# A minibinder against a DNA polymerase beta domain region from Pyrodictiaceae

Target sequence, which may be one domain of the full protein: MSTARFMIERLRRLLAWRRYAAIVAEAAREALGEVEVYVIGGAAEGRLTALSDLDVLLVLPWEPRPEEHGRISRMVYEKAVEKGLPWDYPLNLHIAGPESRREYERLAKRMIRIL

Starting binder sequence, 94 residues: DAIEELQDRFQELRRNPDAADELADLLAELKRGGIDPEYLRKFLSRVENRVRYLDAAERRERERGRSGPRSREISAHLSAYRGLESQAREILAQ

Modelled complex:
């Protein structure tokens, strides 16, 4: 695949981020149960480029310890792949609980709730 | 500038798994040059997330009995990111 074709296809997938965020949200619900799902960063603020990632914040009803973030992310990624999220989709997961979400709320210009 | 190059190299890795060694060399150079360790930790976190996702994709391919070009591409990327993950962890531990 040429560099130009790769970048065009990547941008196309990023512009469809609402569809892919919905897949991630459903995957998170199935994997974790009670969870809030938000889109943050460039997609939420309307500044996506071909080099951007889709930043998705998962907010659990309890405060996960840092060492648990990997396991939680893996559970969601496994479900998302099962549901058809492209293997090369530029997804970046963020894990938070009721306390740590405050930093995202303070720093983010916008958070779009998906679930 | 060095952060932008790191990001550009990371995006190149999505297209070409052979870029992993060059990226690891850049990380080592940036560490020796005194770059803020927080930037390197955030970079490692992105690599770890990528490994987790690629691992899930590879397992899905195995479960469905696939071994075609897509499966090989996923496996090549996973191998490159795992190598980068290991090297990045070693660099940051120094």

## The site

The target offers a mixed surface. One helix presents Phe6, Met7 and Arg10; another presents Arg74, Tyr77, Glu78, Val81 and Glu82. Between them lie Asp53 and a loop from Leu85 to Pro90, with Trp87 in its middle, leading into a strand at Leu91 to Leu93. The binder meets this surface with helices 1, 3 and 4.

Every structure and every effect on binding described here comes from a prediction model's scoring of the interface; nothing was measured in a laboratory. Each candidate is compared with the working design, meaning the best one so far.

## Arg14 to Glu, Arg59 to Glu, Ile74 to Arg

Problem: What is the predicted net effect on binding when the working design takes these three replacements, in helices 1, 3 and 4?

Solution: A large net loss in predicted binding, so the working design stays as it was. In it, the binder's Arg14 pairs with target Asp53, Arg59 pairs with Glu78, and Ile74 rests on Trp87. The candidate has no reliable predicted pose, so its new contacts are unknown. Two reversed charges facing acidic partners probably hurt, though the three effects cannot be separated.

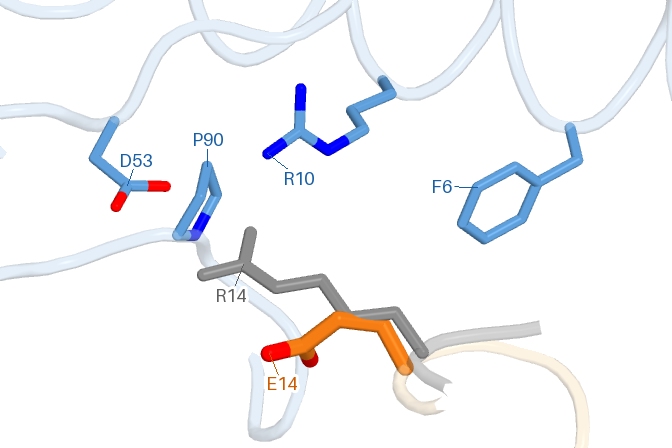
Arg14 to Glu, with the old side chain in gray, the new one in orange and target residues Phe6, Arg10, Asp53 and Pro90 in blue; the candidate is laid onto the earlier pose. The close-ups each come from a single predicted structure, whose polar contacts are dashed; the discussion ignores those that don't recur across predictions.

## Arg46 to Leu, Arg52 to Glu, Tyr53 to Leu

Problem: Do these three helix 3 replacements make the design a weaker predicted binder of the target?

Solution: Yes, weaker, and the candidate is set aside. Arg46 had a salt bridge with target Asp53, Arg52 lay against Gly70 and Tyr77, and Tyr53 covered Tyr77, Val81, Leu85, Pro86 and Trp87 while hydrogen bonding to the backbone of Leu85 and Pro86. Leucine can neither pair with Asp53 nor make side-chain hydrogen bonds, which may explain part of the loss. The new pose is too uncertain to say more.

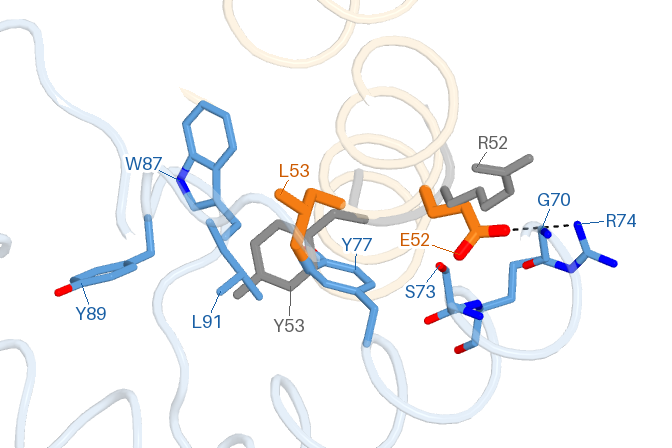
Tyr53 to Leu and Arg52 to Glu, shown with target residues including Arg74, Tyr77, Trp87 and Tyr89.

## Arg60 to Tyr, Glu73 to Val, Ile74 to Leu

Problem: Is predicted binding better after these replacements, one in helix 3 and two in helix 4, or not?

Solution: Not; it is predicted to be much worse, and the working design is kept. Arg60 lies along target Val81 and Glu82, while Glu73 and Ile74 both touch Trp87. Tyrosine gives up the positive charge beside acidic Glu82, a possible contributor. With no dependable pose and three simultaneous changes, the blame cannot be assigned.

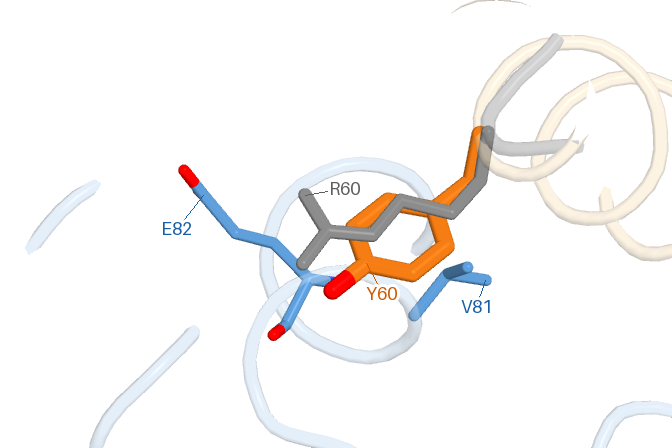
Arg60 to Tyr beside target residues Val81 and Glu82, with the candidate laid onto the earlier pose.

## Ala56 to Tyr

Problem: Is it correct to say that this single replacement in helix 3 outperforms the working design in predicted binding?

Solution: Incorrect; it underperforms by a wide margin in the model, and Ala56 remains. That small side chain sits against target Tyr77 and Glu78. The likely reason is size: a tyrosine ring needs far more room than a methyl group. The candidate's own pose is unreliable, so a clash is an inference rather than something seen.

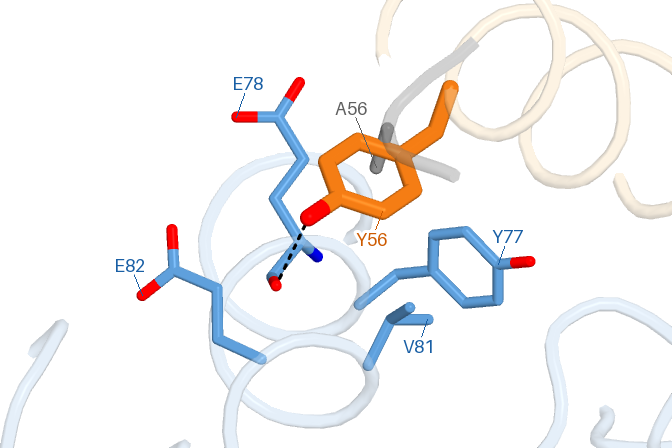
Ala56 to Tyr with target residues Tyr77, Glu78, Val81 and Glu82.

## Arg14 to Trp, Ala56 to Gly, Arg60 to Lys

Problem: I hope you don't mind my asking, but do these replacements, one in helix 1 and two in helix 3, reduce how well the binder is predicted to hold the target?

Solution: Yes, the predicted hold is greatly reduced, and none of the three is adopted. Tryptophan removes the charge that lets Arg14 pair with target Asp53, which may matter. Glycine takes away Ala56's small contact with Tyr77 and Glu78, and lysine keeps the positive charge of Arg60 near Glu82. No trustworthy pose emerges to show which change costs most.

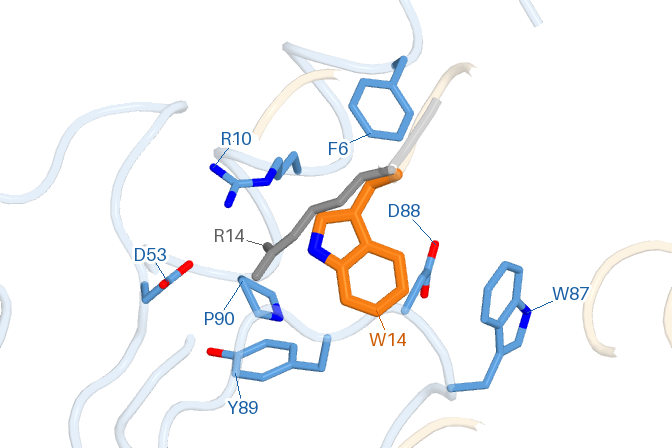
Arg14 to Trp near target residues including Arg10, Asp53, Trp87 and Pro90, with the candidate laid onto the earlier pose.

## Arg52 to Glu, Tyr53 to Gln, Glu63 to Gln

Problem: What is the predicted net effect on binding when the working design takes these three helix 3 replacements?

Solution: A large net gain in predicted binding; this candidate becomes the working design. Glu52 now forms a salt bridge with target Arg74 and still touches Tyr77. Gln53 gives up much of tyrosine's packing but hydrogen bonds to the backbone of Pro86, Trp87 and Tyr89. Nearby, Asn49 gains contacts with Asn92 and Leu93. Residue 63 has no steady target contact before or after. Opposite charge at Arg74 is a plausible benefit, but Glu52 also appeared in a losing trio, so it is not enough by itself.

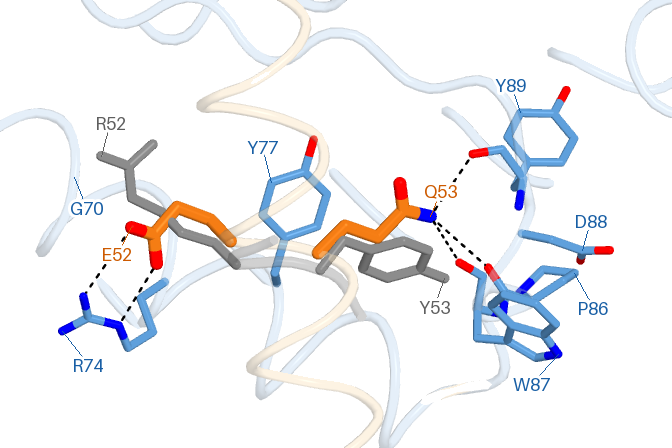
Tyr53 to Gln and Arg52 to Glu, with target residues including Arg74, Tyr77, Pro86 and Trp87.

## Ser67 to Thr

Problem: Does this replacement, in a loop of the binder, make it a weaker predicted binder?

Solution: Yes, weaker, so Ser67 stays. Neither side chain makes a steady contact with the target, and the interface offers no explanation for the loss.

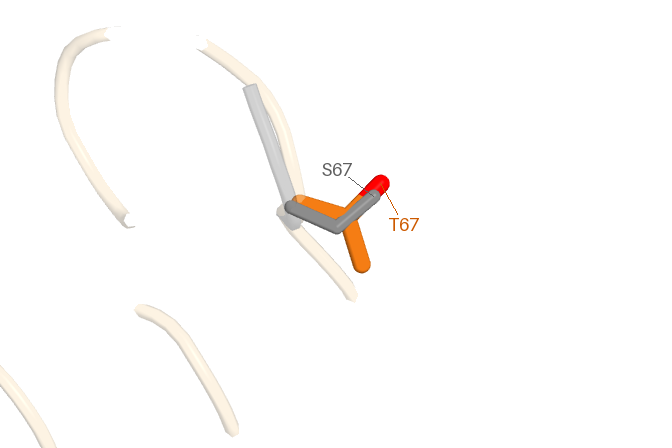
Ser67 to Thr, with no target residue close enough to be drawn.

## Gln11 to Tyr, Arg46 to His, Ile74 to Lys

Problem: Is predicted binding better after these replacements in helices 1, 3 and 4, or not?

Solution: Not; the model rates it much worse, and the working design stands. Gln11 hydrogen bonds to target Arg10 and lies against Leu51, Arg46 pairs with Asp53, and Ile74 rests on Trp87. Lysine puts a charge where a greasy side chain met an aromatic ring, a likely part of the problem. The new arrangement cannot be read with confidence.

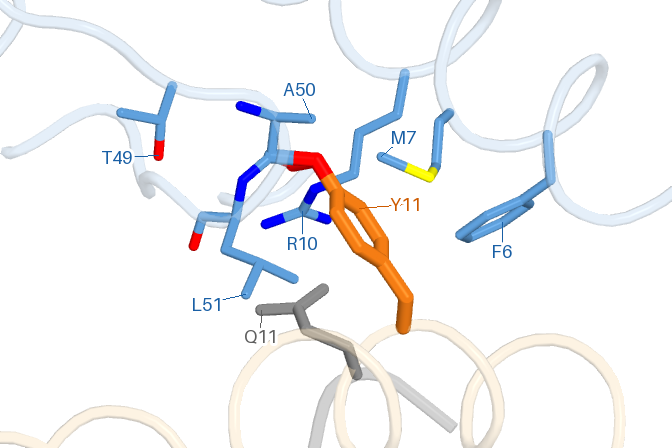
Gln11 to Tyr with target residues including Phe6, Met7, Arg10 and Leu51.

## Leu54 to Ala

Problem: Is it correct to say that this helix 3 replacement outperforms the working design in predicted binding?

Solution: Correct; it is predicted to bind better, and it becomes the working design. Surprisingly, Leu54 had packed against target Trp87, and Ala54 has no steady contact. The neighbors change instead: Asn49 now packs on Tyr77, and Arg50 gains a salt bridge with Asp53, despite lying near Arg10 and losing a hydrogen bond to the backbone of Trp87. Perhaps the smaller side chain lets these neighbors settle more favorably.

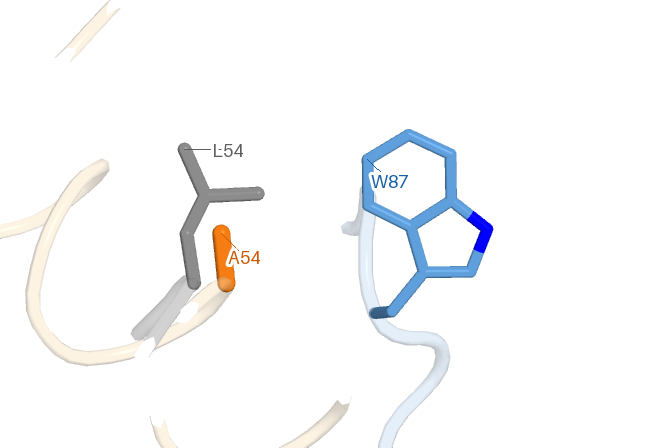
Leu54 to Ala beside target residue Trp87.

## Gln63 to Arg

Problem: I hope you don't mind my asking, but does this helix 3 replacement reduce the predicted hold on the target?

Solution: No, the predicted hold is essentially unaffected, and Gln63 is retained. Gln63 had no steady contact, whereas Arg63 forms salt bridges with target Glu78 and Glu82, and Arg60 also gains one with Glu82. New charge pairs are not automatically profitable; the cost of stripping water from charged groups may cancel their benefit.

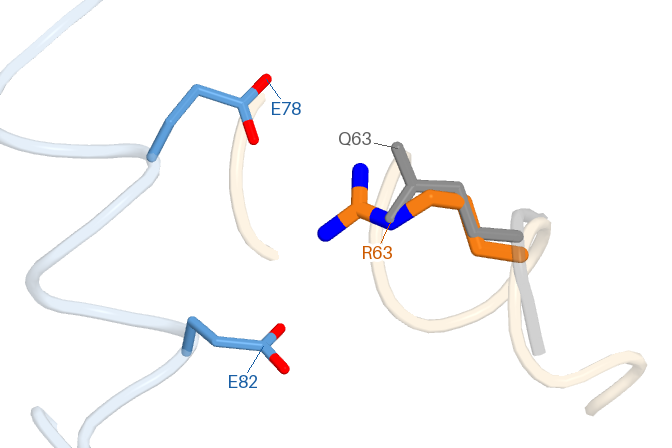
Gln63 to Arg with target residues Glu78 and Glu82.

## Glu52 to Val

Problem: What is the predicted net effect on binding when Glu52, in helix 3, becomes valine?

Solution: A large net loss in predicted binding, so Glu52 stays. Valine still touches target Ser73, Arg74 and Tyr77, but the salt bridge with Arg74 is gone. Asn49 also loses its packing on Tyr77, and Gln53 its hydrogen bond to the backbone of Pro86. Because this is a single change, it supports the inference that the negative charge at 52 matters more than greasy contact.

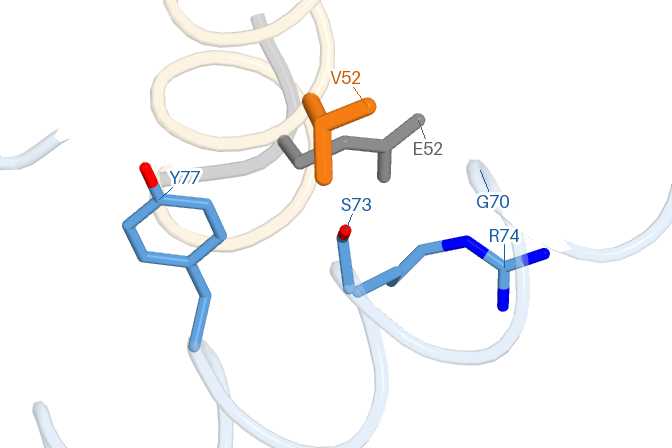
Glu52 to Val with target residues Gly70, Ser73, Arg74 and Tyr77.

## Ala57 to Leu, Ile74 to Leu, His77 to Leu

Problem: Do these replacements, one in helix 3 and two in helix 4, make a weaker predicted binder?

Solution: Yes, much weaker, and the working design is unchanged. All three original side chains touch target Trp87; none of the leucines does so steadily. The whole pose shifts, and the hydrogen bonds from Arg15 to Thr3 and from Asn49 to Tyr77 disappear. Added bulk at residue 57 may push the surfaces apart, but the trio hides each individual effect.

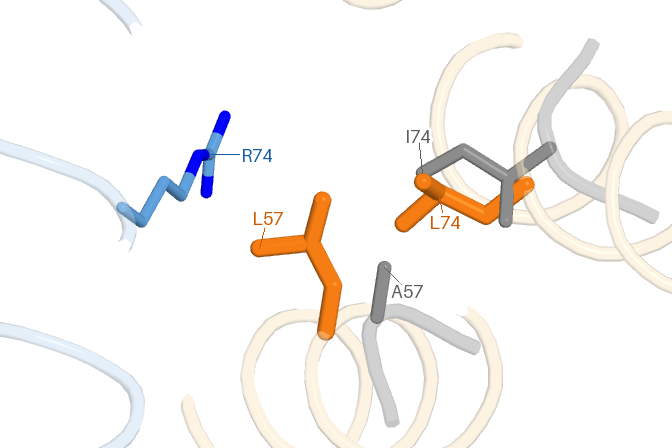
Ala57 to Leu and Ile74 to Leu near target residue Arg74, with the old binder laid onto the new pose.

## His77 to Asp

Problem: Is predicted binding better after this helix 4 replacement, or not?

Solution: Not; it is predicted to be far worse, and His77 is kept. His77 packs against target Trp87. Aspartate swaps an aromatic ring for a smaller, charged group, a poor match for that surface and the probable reason. The candidate's pose is not dependable.

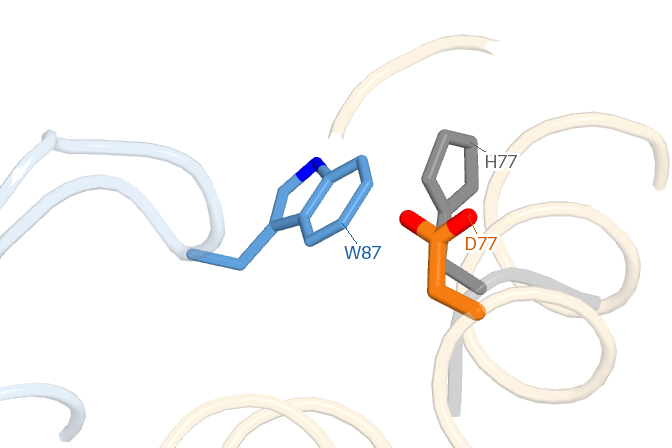
His77 to Asp beside target residue Trp87, with the candidate laid onto the earlier pose.

## Asp8 to Gln, Glu52 to Arg, Arg70 to Asn

Problem: Is it correct to say that these replacements, in helices 1, 3 and 4, outperform the working design in predicted binding?

Solution: Incorrect; the candidate falls far behind in the model and is dropped. Asp8 touches target Leu51, and Arg70 only grazes Trp87. Glu52 has more at stake, since arginine would replace its salt bridge with a like charge near Arg74. That is a likely contributor, though not an isolated one, and the new pose is unclear.

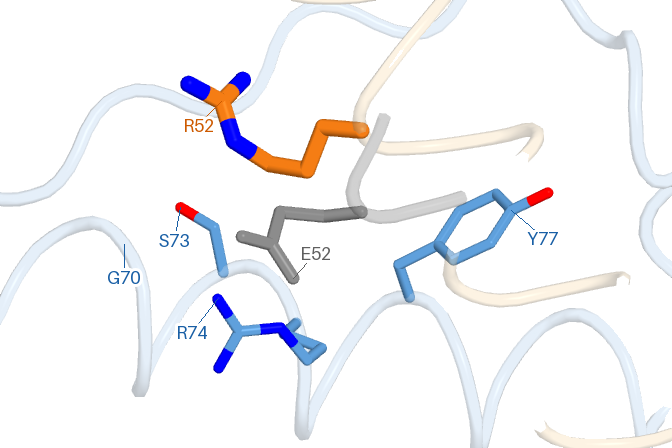
Glu52 to Arg with target residues Gly70, Ser73, Arg74 and Tyr77.

## Gln53 to Leu

Problem: I hope you don't mind my asking, but does this helix 3 replacement reduce the predicted hold on the target?

Solution: No, the predicted hold is about the same, and Gln53 stays. Leucine loses the hydrogen bonds to the backbone of target Pro86, Trp87 and Tyr89, but keeps contact with Tyr77 and Trp87 and adds Leu85 and Tyr89. Greasy packing seems to compensate for the lost polar contacts.

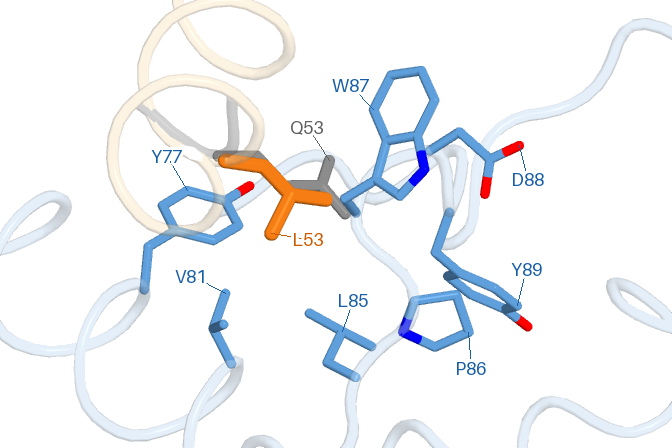
Gln53 to Leu with target residues including Tyr77, Leu85, Trp87 and Tyr89.

## Arg15 to Trp

Problem: What is the predicted net effect on binding when Arg15, in helix 1, becomes tryptophan?

Solution: A large net loss in predicted binding; Arg15 remains. It hydrogen bonds to target Thr3 and lies against Thr3 and Phe6. Tryptophan is bulkier and has no positive charge, so it probably cannot fill the same role, although no confident new pose confirms this.

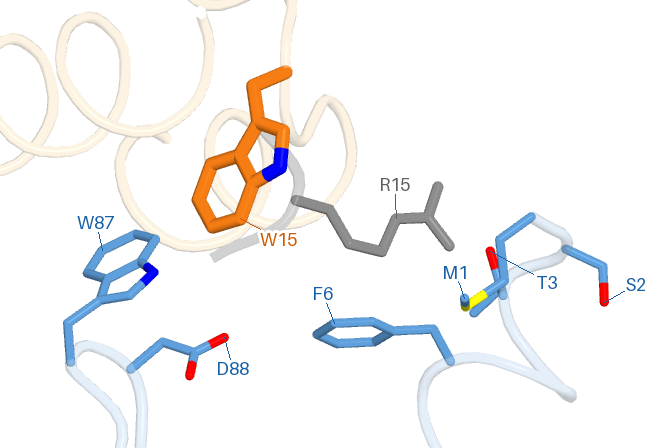
Arg15 to Trp with target residues including Met1, Thr3, Phe6 and Trp87, with the candidate laid onto the earlier pose.

## Asp8 to Ala, Arg70 to Glu, Gln87 to Arg

Problem: Do these replacements, one in helix 1 and two in helix 4, make a weaker predicted binder?

Solution: No, a stronger one, and it becomes the working design. Ala8 makes only faint contact with target Met7 and Leu51, while Glu70 gains a hydrogen bond to Trp87. Residue 87 of the binder has no steady contact either way. Elsewhere, Glu12 now packs on Phe6 and Met7, and Arg15 hydrogen bonds to the backbone of Met1. The new bond at Trp87 may help, but the gain belongs to the set.

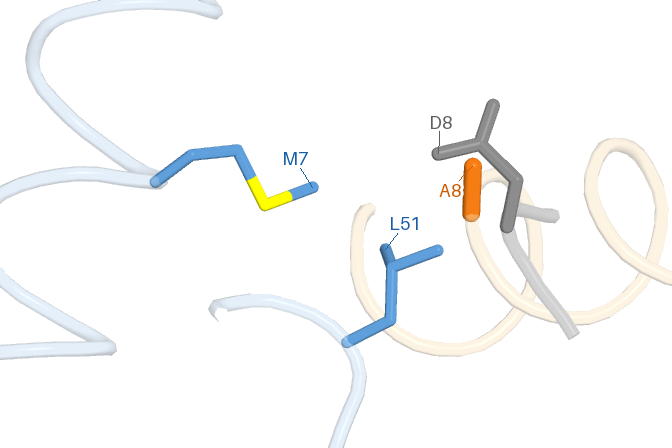
Asp8 to Ala with target residues Met7 and Leu51.

## Arg50 to Gln, Glu52 to Asp, Arg60 to Glu

Problem: Is predicted binding better after these three helix 3 replacements, or not?

Solution: Not; it is predicted to be worse, and the working design holds. Gln50 loses Arg50's salt bridge with target Asp53 and keeps only light contact with Tyr89 and Leu91. Asp52 hydrogen bonds to Ser73 but no longer pairs with Arg74. Glu60 still touches Val81 but not Glu82. Arg14 picks up a salt bridge with Asp53, evidently without making up the difference. Lost charge pairing is the likeliest common thread.

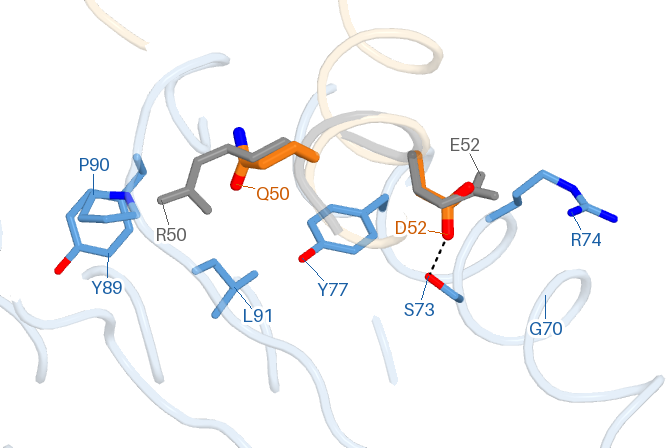
Glu52 to Asp and Arg50 to Gln with target residues including Ser73, Arg74, Tyr89 and Leu91.

## The best design

The best design overall is the candidate carrying Asp8 to Ala, Arg70 to Glu and Gln87 to Arg on top of the earlier gains. Its predicted binding is far stronger than the starting design's, and its predicted interface is confident.

Final binder sequence: DAIEELQARFQELRRNPDAADELADLLAELKRGGIDPEYLRKFLSRVENRVEQADAAERRERQRGRSGPESREISAHLSAYRGLESRAREILAQ

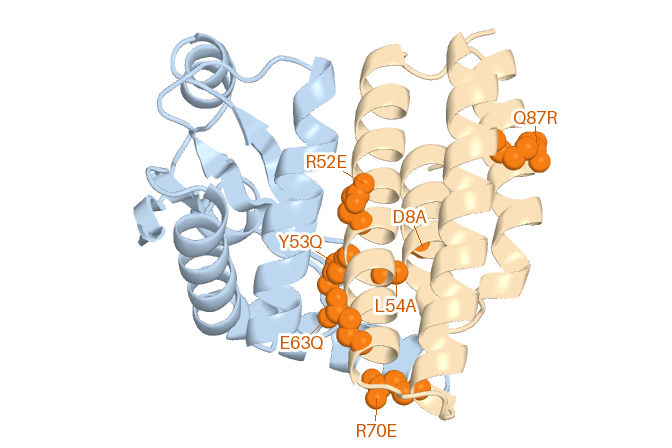
The whole final complex, with the target in pale blue, the binder in pale orange and the side chains that differ from the start as orange spheres.

## What this target wants from a binder

The predictions favor a negative charge at binder residue 52, facing target Arg74. Glutamate is the best choice seen: valine alone costs a great deal, while arginine and aspartate appear only in losing sets. Arginine at 50 suits Asp53, and arginine at 15 suits the edge formed by Met1, Thr3 and Phe6, where tryptophan fails. Arginine at 14 and 60 also looks worth keeping, though those positions were only tested in groups.

Around Trp87, the predictions favor a close, modest fit: Ala57, Ile74 and His77 together, with no charge at 77. Leucine at 74 and 77 appears only in losing sets, so its own cost is uncertain. Small side chains suit the middle of helix 3. Alanine at 54 beats leucine, and alanine at 56 should not become tyrosine. Residue 53 is more tolerant, with glutamine and leucine about equal in the later design.

Avoid bulk where helix 3 lies close to the target, and avoid placing like charges together. Do not count contacts as if each were a gain: Leu54 is better lost, and the extra salt bridges of Arg63 bring nothing. Finally, treat residues away from the interface with care, since Ser67 to Thr is predicted to hurt for reasons the contacts do not reveal.